# Nanobody design review: a DUF4429 domain-containing protein

The target is a DUF4429 domain-containing protein from unclassified Thermoplasmata, possibly a single domain of it.

Target sequence: MPDIIMEINAKKADIILYDNKIKINRRKRGGILGGIPQERVLMLKDISNVNFTPVLRFRTVYGFIQFVIKGAENRQYSGDPREYREVDSDENVVTFGYKEMPVFEGLRDAV

Starting nanobody, numbered sequentially along the chain: QVQLQESGGGLVQAGGSLRLSCAASGNIFSIRFMGWYRQAPGKEREFVAAIDLGGTTYYADSVKGRFTISRDNAKNTVYLQMNSLKPEDTAVYYCASRASRYWGQGTQVTVSS

All structures here, and the effect of every sequence change, come from computational prediction rather than measurement.

## CDR2 and the target helix

Checked in silico, the binder substitutions D52S and L53V together look like an upgrade on the starting sequence. In CDR2, D52 only grazes the target's helical G106, and L53 has no steady contact. Afterwards S52 has no steady contact, while V53 brushes target D109. Removing a negative charge near that acidic residue may help, but these faint contacts explain little, and neither substitution is tested alone. Both carry forward into the parent sequence, the best design so far, on which each new design is built.

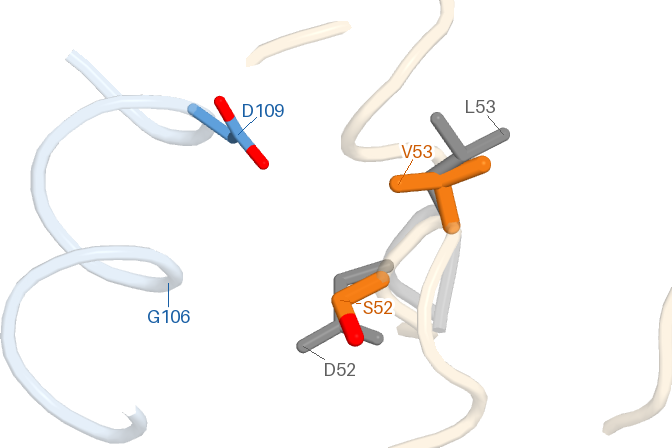
D52S and L53V near target G106 and D109, with old side chains in gray, new ones in orange and target residues in blue. Only one of the repeated predictions is pictured each time, with dashes for its possible hydrogen bonds; the text counts only contacts that most of the models share.

## CDR3 and the contact with target M6

The design carrying A99T in CDR3 is predicted to outperform the parent sequence in binding the target. A99 makes a backbone-to-backbone hydrogen bond with target A110. Threonine keeps it, adds another hydrogen bond to the A110 backbone, and packs against target I5, D19 and L44. Its hydroxyl and methyl groups plausibly suit a site that offers both backbone polarity and hydrophobic side chains. The binder's framework Y37 loses its packing against target D19, but the net effect is favorable and T99 is kept.

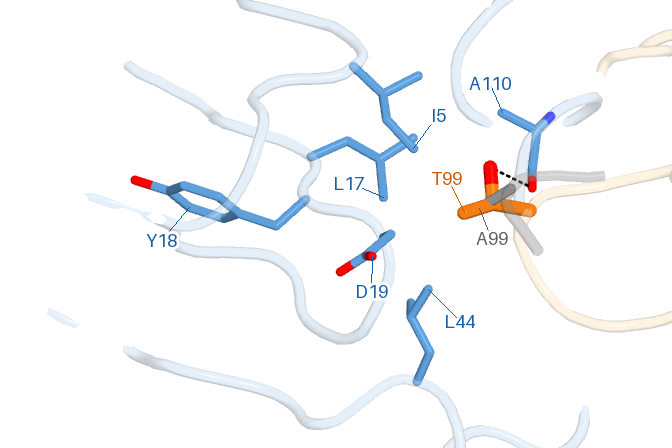
A99T among target I5, L17, Y18, D19, L44 and A110.

According to the prediction, Y58L in CDR2 makes the binder much worse at holding the target. Y58 packs against M6 on a target strand, whereas the leucine design cannot be placed on the target with confidence. Methionine often packs well against aromatic rings, so hydrophobicity without tyrosine's flat face and reach may be insufficient. Y58 stays.

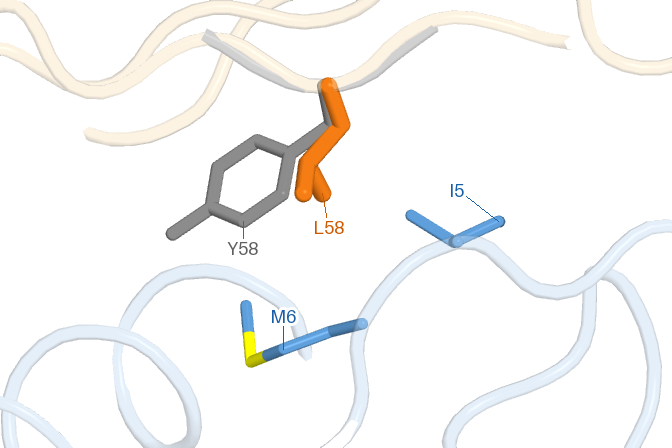
Y58L laid onto the parent's pose, beside target I5 and M6.

The CDR3 substitution R101Q is expected to make the binder bind the target far less well. R101 hydrogen bonds to the backbone of target I47 and V111, and with glutamine there is no reliable model of the complex. Glutamine can donate hydrogen bonds too, but it is shorter and uncharged, and probably cannot bridge the two sites as arginine does. The parent sequence keeps R101.

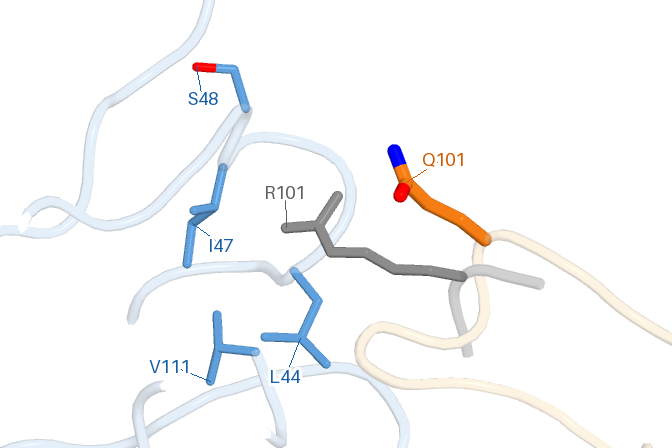
R101Q laid onto the parent's pose, near target L44, I47, S48 and V111.

R98W, also in CDR3, may render the binder far less potent than the parent sequence, going by the prediction. R98 only lightly touches target D109, A110 and V111, yet the tryptophan design has no dependable binding orientation. Such light contacts do not account for so large a loss. Arginine may supply useful positive charge near target D109, or help shape the binder's loop. The substitution is dropped.

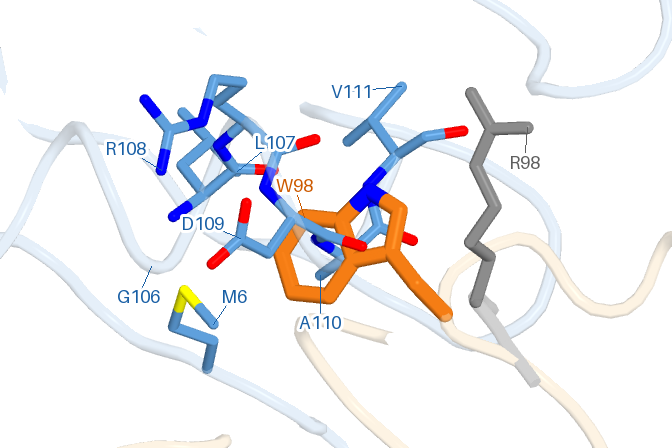
R98W laid onto the parent's pose, near target M6 and the stretch from G106 to V111.

The computed summary for R98N with T99L is a major setback. In the parent sequence, R98 skims target residues D109 to V111, while T99 packs against target I5, D19 and L44 and hydrogen bonds to A110. The new design's placement is uncertain. Asparagine removes a charge, and leucine adds bulk while giving up the hydroxyl, so either could be responsible. Neither is kept.

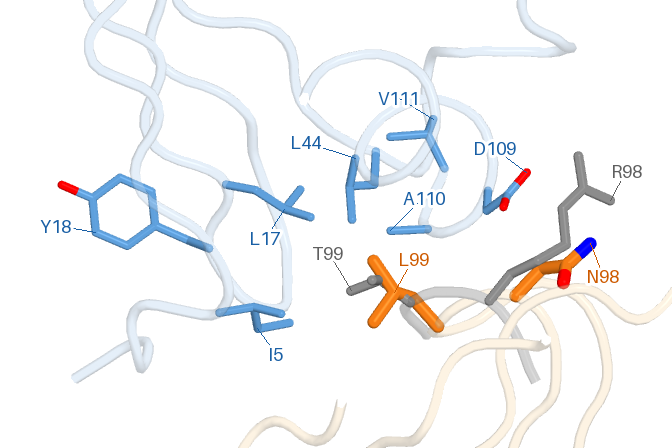
R98N and T99L near target I5, L44, D109, A110 and V111.

## CDR1 and CDR3 around target D109

Modelled in silico, F33H with R98F looks like a severe downgrade. In CDR1, F33 packs against target I5, M6, D109 and A110, spanning a strand and a helix, while R98 lies lightly against D109 to V111. No convincing complex emerges for the pair. Histidine is more polar than phenylalanine and may suit this largely hydrophobic patch poorly, but the loss of R98 could explain the result by itself. The parent sequence is unchanged.

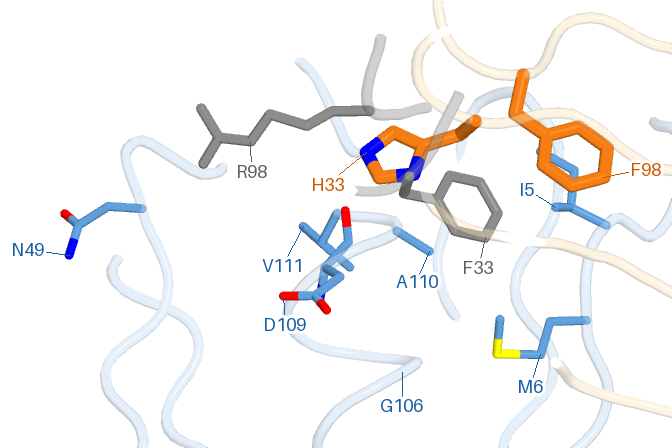
F33H and R98F near target I5, M6, D109, A110 and V111.

The design carrying Y58V is predicted to fall far short of the parent sequence in binding the target. The binder gives up the tyrosine that rests against target M6, and its position becomes uncertain. Valine is shorter still than leucine, and the two results together suggest that a smaller aliphatic side chain cannot stand in for this ring. Y58 is retained.

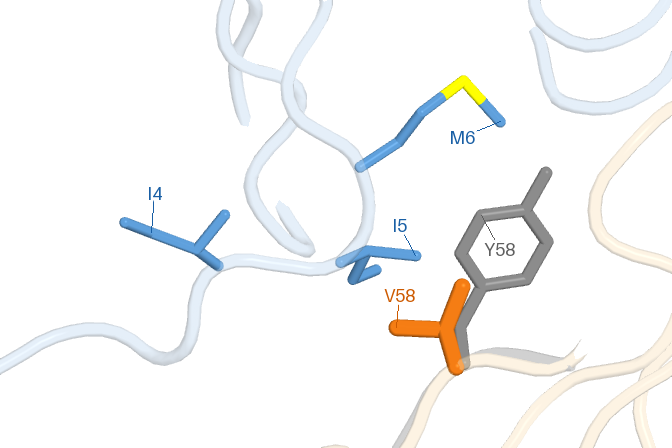
Y58V laid onto the parent's pose, beside target I4, I5 and M6.

By the prediction, F33L with R98Y leaves the binder much less able to hold the target. No trustworthy arrangement replaces the packing of F33 on target I5, M6, D109 and A110, or the light touch of R98 nearby. Leucine preserves hydrophobicity but loses the ring, and tyrosine removes the positive charge. With R98 changed again, this design says little about leucine at position 33. Both substitutions are discarded.

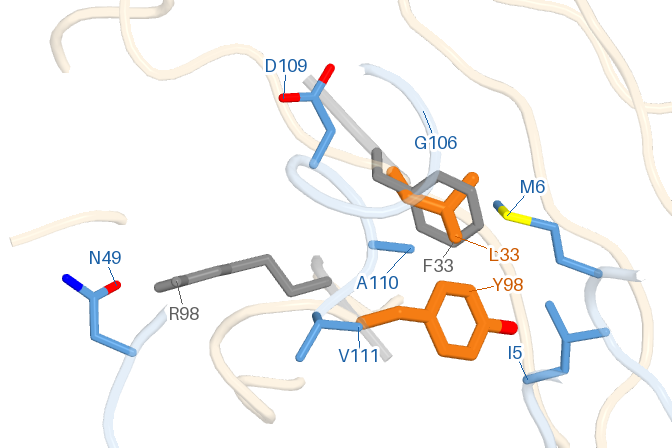
F33L and R98Y laid onto the parent's pose, near target I5, M6, D109, A110 and V111.

The CDR1 substitution F29D is expected to make the binder bind the target better. Neither phenylalanine nor aspartate has a steady target contact at this position, so the contacts do not explain the gain. Exchanging a hydrophobic ring for a small charged group might alter how CDR1 sits, although that is conjecture. D29 joins S52, V53 and T99 in the parent sequence.

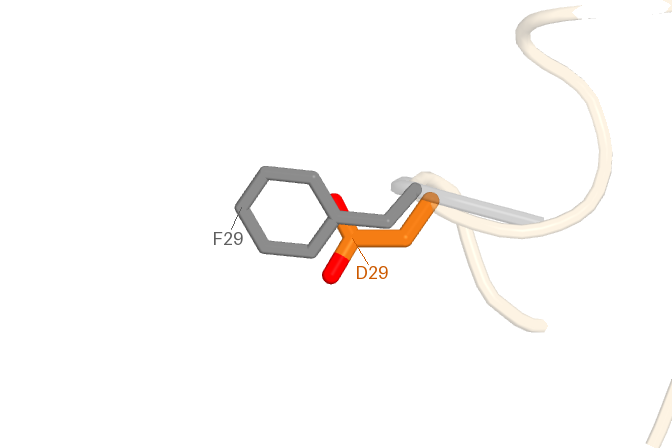
F29D, with no target residue close enough to be drawn.

## CDR3 and the aromatic positions 33 and 58

R98Y with R101S may leave the binder far less potent than the parent sequence, the model suggests. In the updated parent, R98 grazes target R108 as well as D109 to V111, and R101 still bonds to the backbone of target I47 and V111. Without these arginines, the prediction does not settle on a bound position. Serine is probably too short to replace R101, but both positions have already proved sensitive alone, so the loss cannot be assigned to one. Both arginines stay.

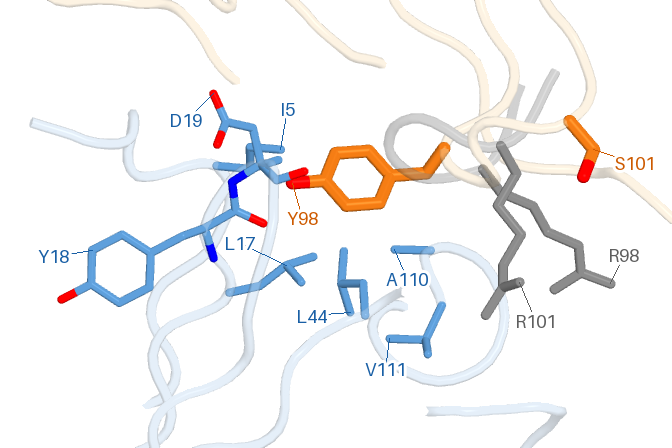
R98Y and R101S laid onto the parent's pose, near target D19, L44, A110 and V111.

For R98D, the predicted verdict is a large setback. Aspartate reverses the charge of a side chain that brushes target R108 to V111, and no credible complex results. Repulsion from target D109 is possible, but it would not explain the similar result with neutral tryptophan. The simpler inference is that arginine contributes something, perhaps its charge or flexible length, that every replacement tried lacks. R98 is kept.

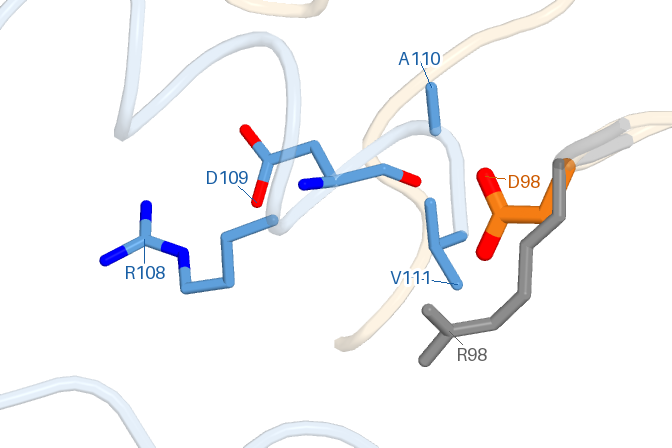
R98D laid onto the parent's pose, beside target R108, D109, A110 and V111.

Checked computationally, Y58Q with T99E looks like a steep downgrade. In the parent sequence, Y58 packs on target M6, while T99 now packs on target D19 and L44 and retains its hydrogen bonds to A110. The new design cannot be docked reliably. Glutamine removes the ring, and glutamate would put a longer, negative side chain next to target D19. Either is a plausible cause, and neither carries forward.

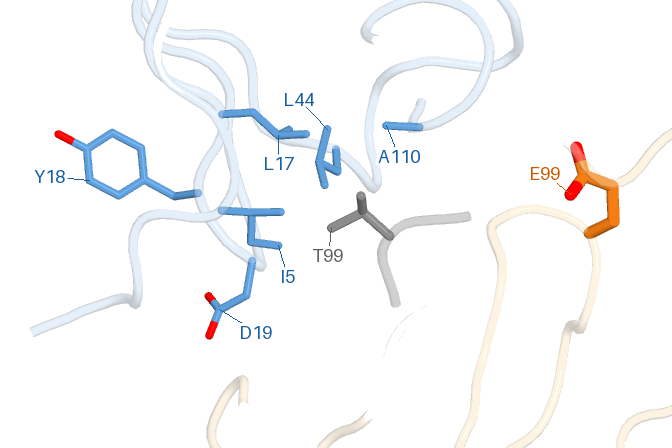
T99E laid onto the parent's pose, near target I5, D19, L44 and A110.

With R101D, the binder is predicted to underperform the parent sequence by a wide margin. Arginine's hydrogen bonds to the backbone of target I47 and V111 give way to an uncertain binding mode. Aspartate is short and normally cannot donate hydrogen bonds to backbone carbonyls. Together with the glutamine result, this points to a need for a long, positively charged donor. R101 remains.

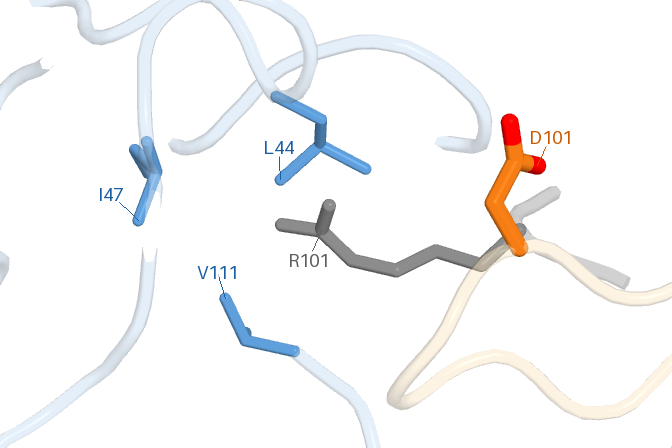
R101D laid onto the parent's pose, near target L44, I47 and V111.

According to the model, F33V with Y58E greatly weakens the binder's hold on the target. Both original rings pack against target M6, and F33 also covers target I5, D109 and A110. With a small branched residue and an acid in their place, the complex is poorly defined. Lost aromatic packing is a reasonable explanation, though the share of each substitution is unknown. The pair is set aside.

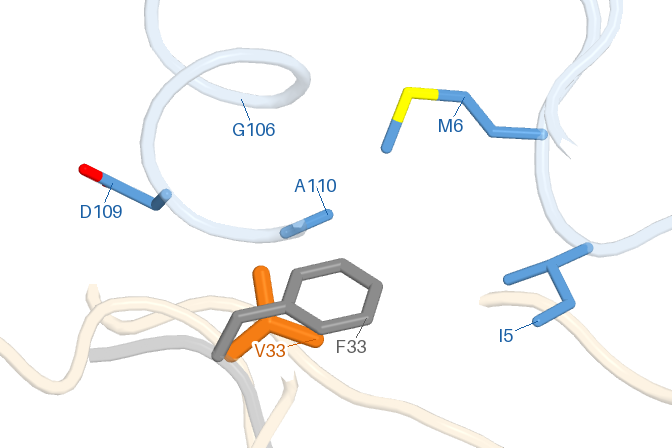
F33V laid onto the parent's pose, near target I5, M6, G106, D109 and A110.

Y58E with R101D is expected to make the binder bind far more poorly. The substitutions remove the ring on target M6 and the arginine bonded to target I47 and V111, and the model finds no secure placement. R101D alone already causes a large predicted loss, so this design reveals little about glutamate at position 58. The parent sequence stands.

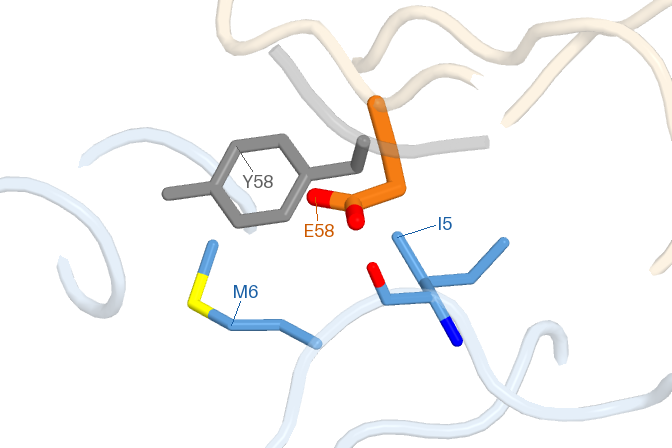
Y58E beside target I5 and M6.

F33Y with Y58F may, on the prediction, render the binder much less potent than the parent sequence. Both positions remain aromatic, yet the modelled complex is unreliable. Position 33 gains a hydroxyl where it packs against target I5, M6, D109 and A110, and position 58 loses one beside M6. The added group may crowd the patch, or the missing one may matter in a way the contacts do not show. The two effects cannot be separated, and neither substitution is kept.

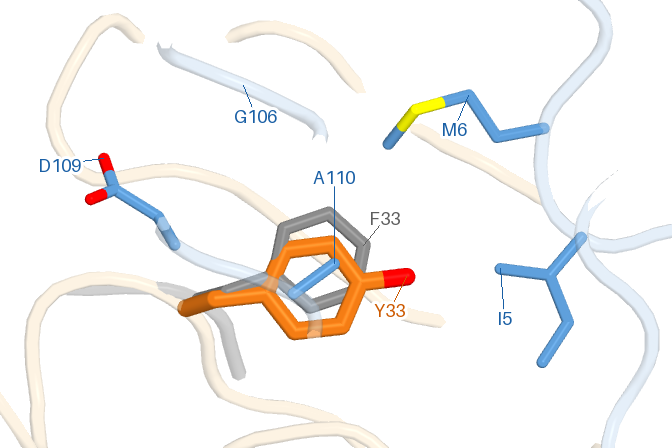
F33Y near target I5, M6, G106, D109 and A110.

## The interface as a whole

The best design carries F29D, D52S, L53V and A99T. It is predicted to bind far better than the starting nanobody, with moderate confidence in the modelled interface.

Final sequence: QVQLQESGGGLVQAGGSLRLSCAASGNIDSIRFMGWYRQAPGKEREFVAAISVGGTTYYADSVKGRFTISRDNAKNTVYLQMNSLKPEDTAVYYCASRTSRYWGQGTQVTVSS

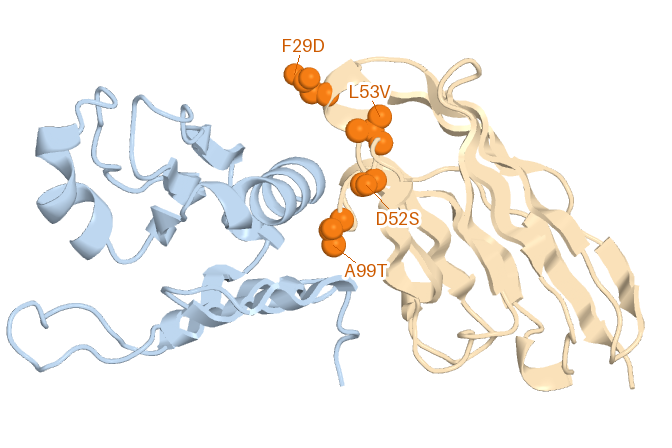
The final complex, with the target in pale blue, the binder in pale orange and side chains that differ from the start as orange spheres.

The predictions favor a binder that covers target I5 and M6 with aromatic rings. Y58 packs on M6, and F33 reaches from both residues across to target D109 and A110. The evidence for F33 is weaker, since it is only ever changed alongside another position. Binder F47 adds packing on target D3 and I5 and a backbone hydrogen bond to D3, while binder R32 forms a salt bridge with target D109. Neither is varied. Two like-charge pairings also remain untested: binder R32 near target R108, and binder E46 near target D3.

In CDR3, the predictions favor hydrogen bonds to the target's backbone. The small, polar T99 bonds to A110 while packing on D19 and L44, S100 bonds to D19, and the long R101 reaches I47 and V111. Arginine is also preferred at position 98, despite its light contacts. At the margins, D29 and the S52 and V53 pair are favored for reasons the contacts leave unclear.

The changes to avoid, on these predictions, are replacing either CDR3 arginine and putting a smaller aliphatic residue at position 58. Leucine or glutamate at position 99, and even conservative exchanges of the rings at 33 and 58, deserve caution, though they are disfavored only in combination with another substitution.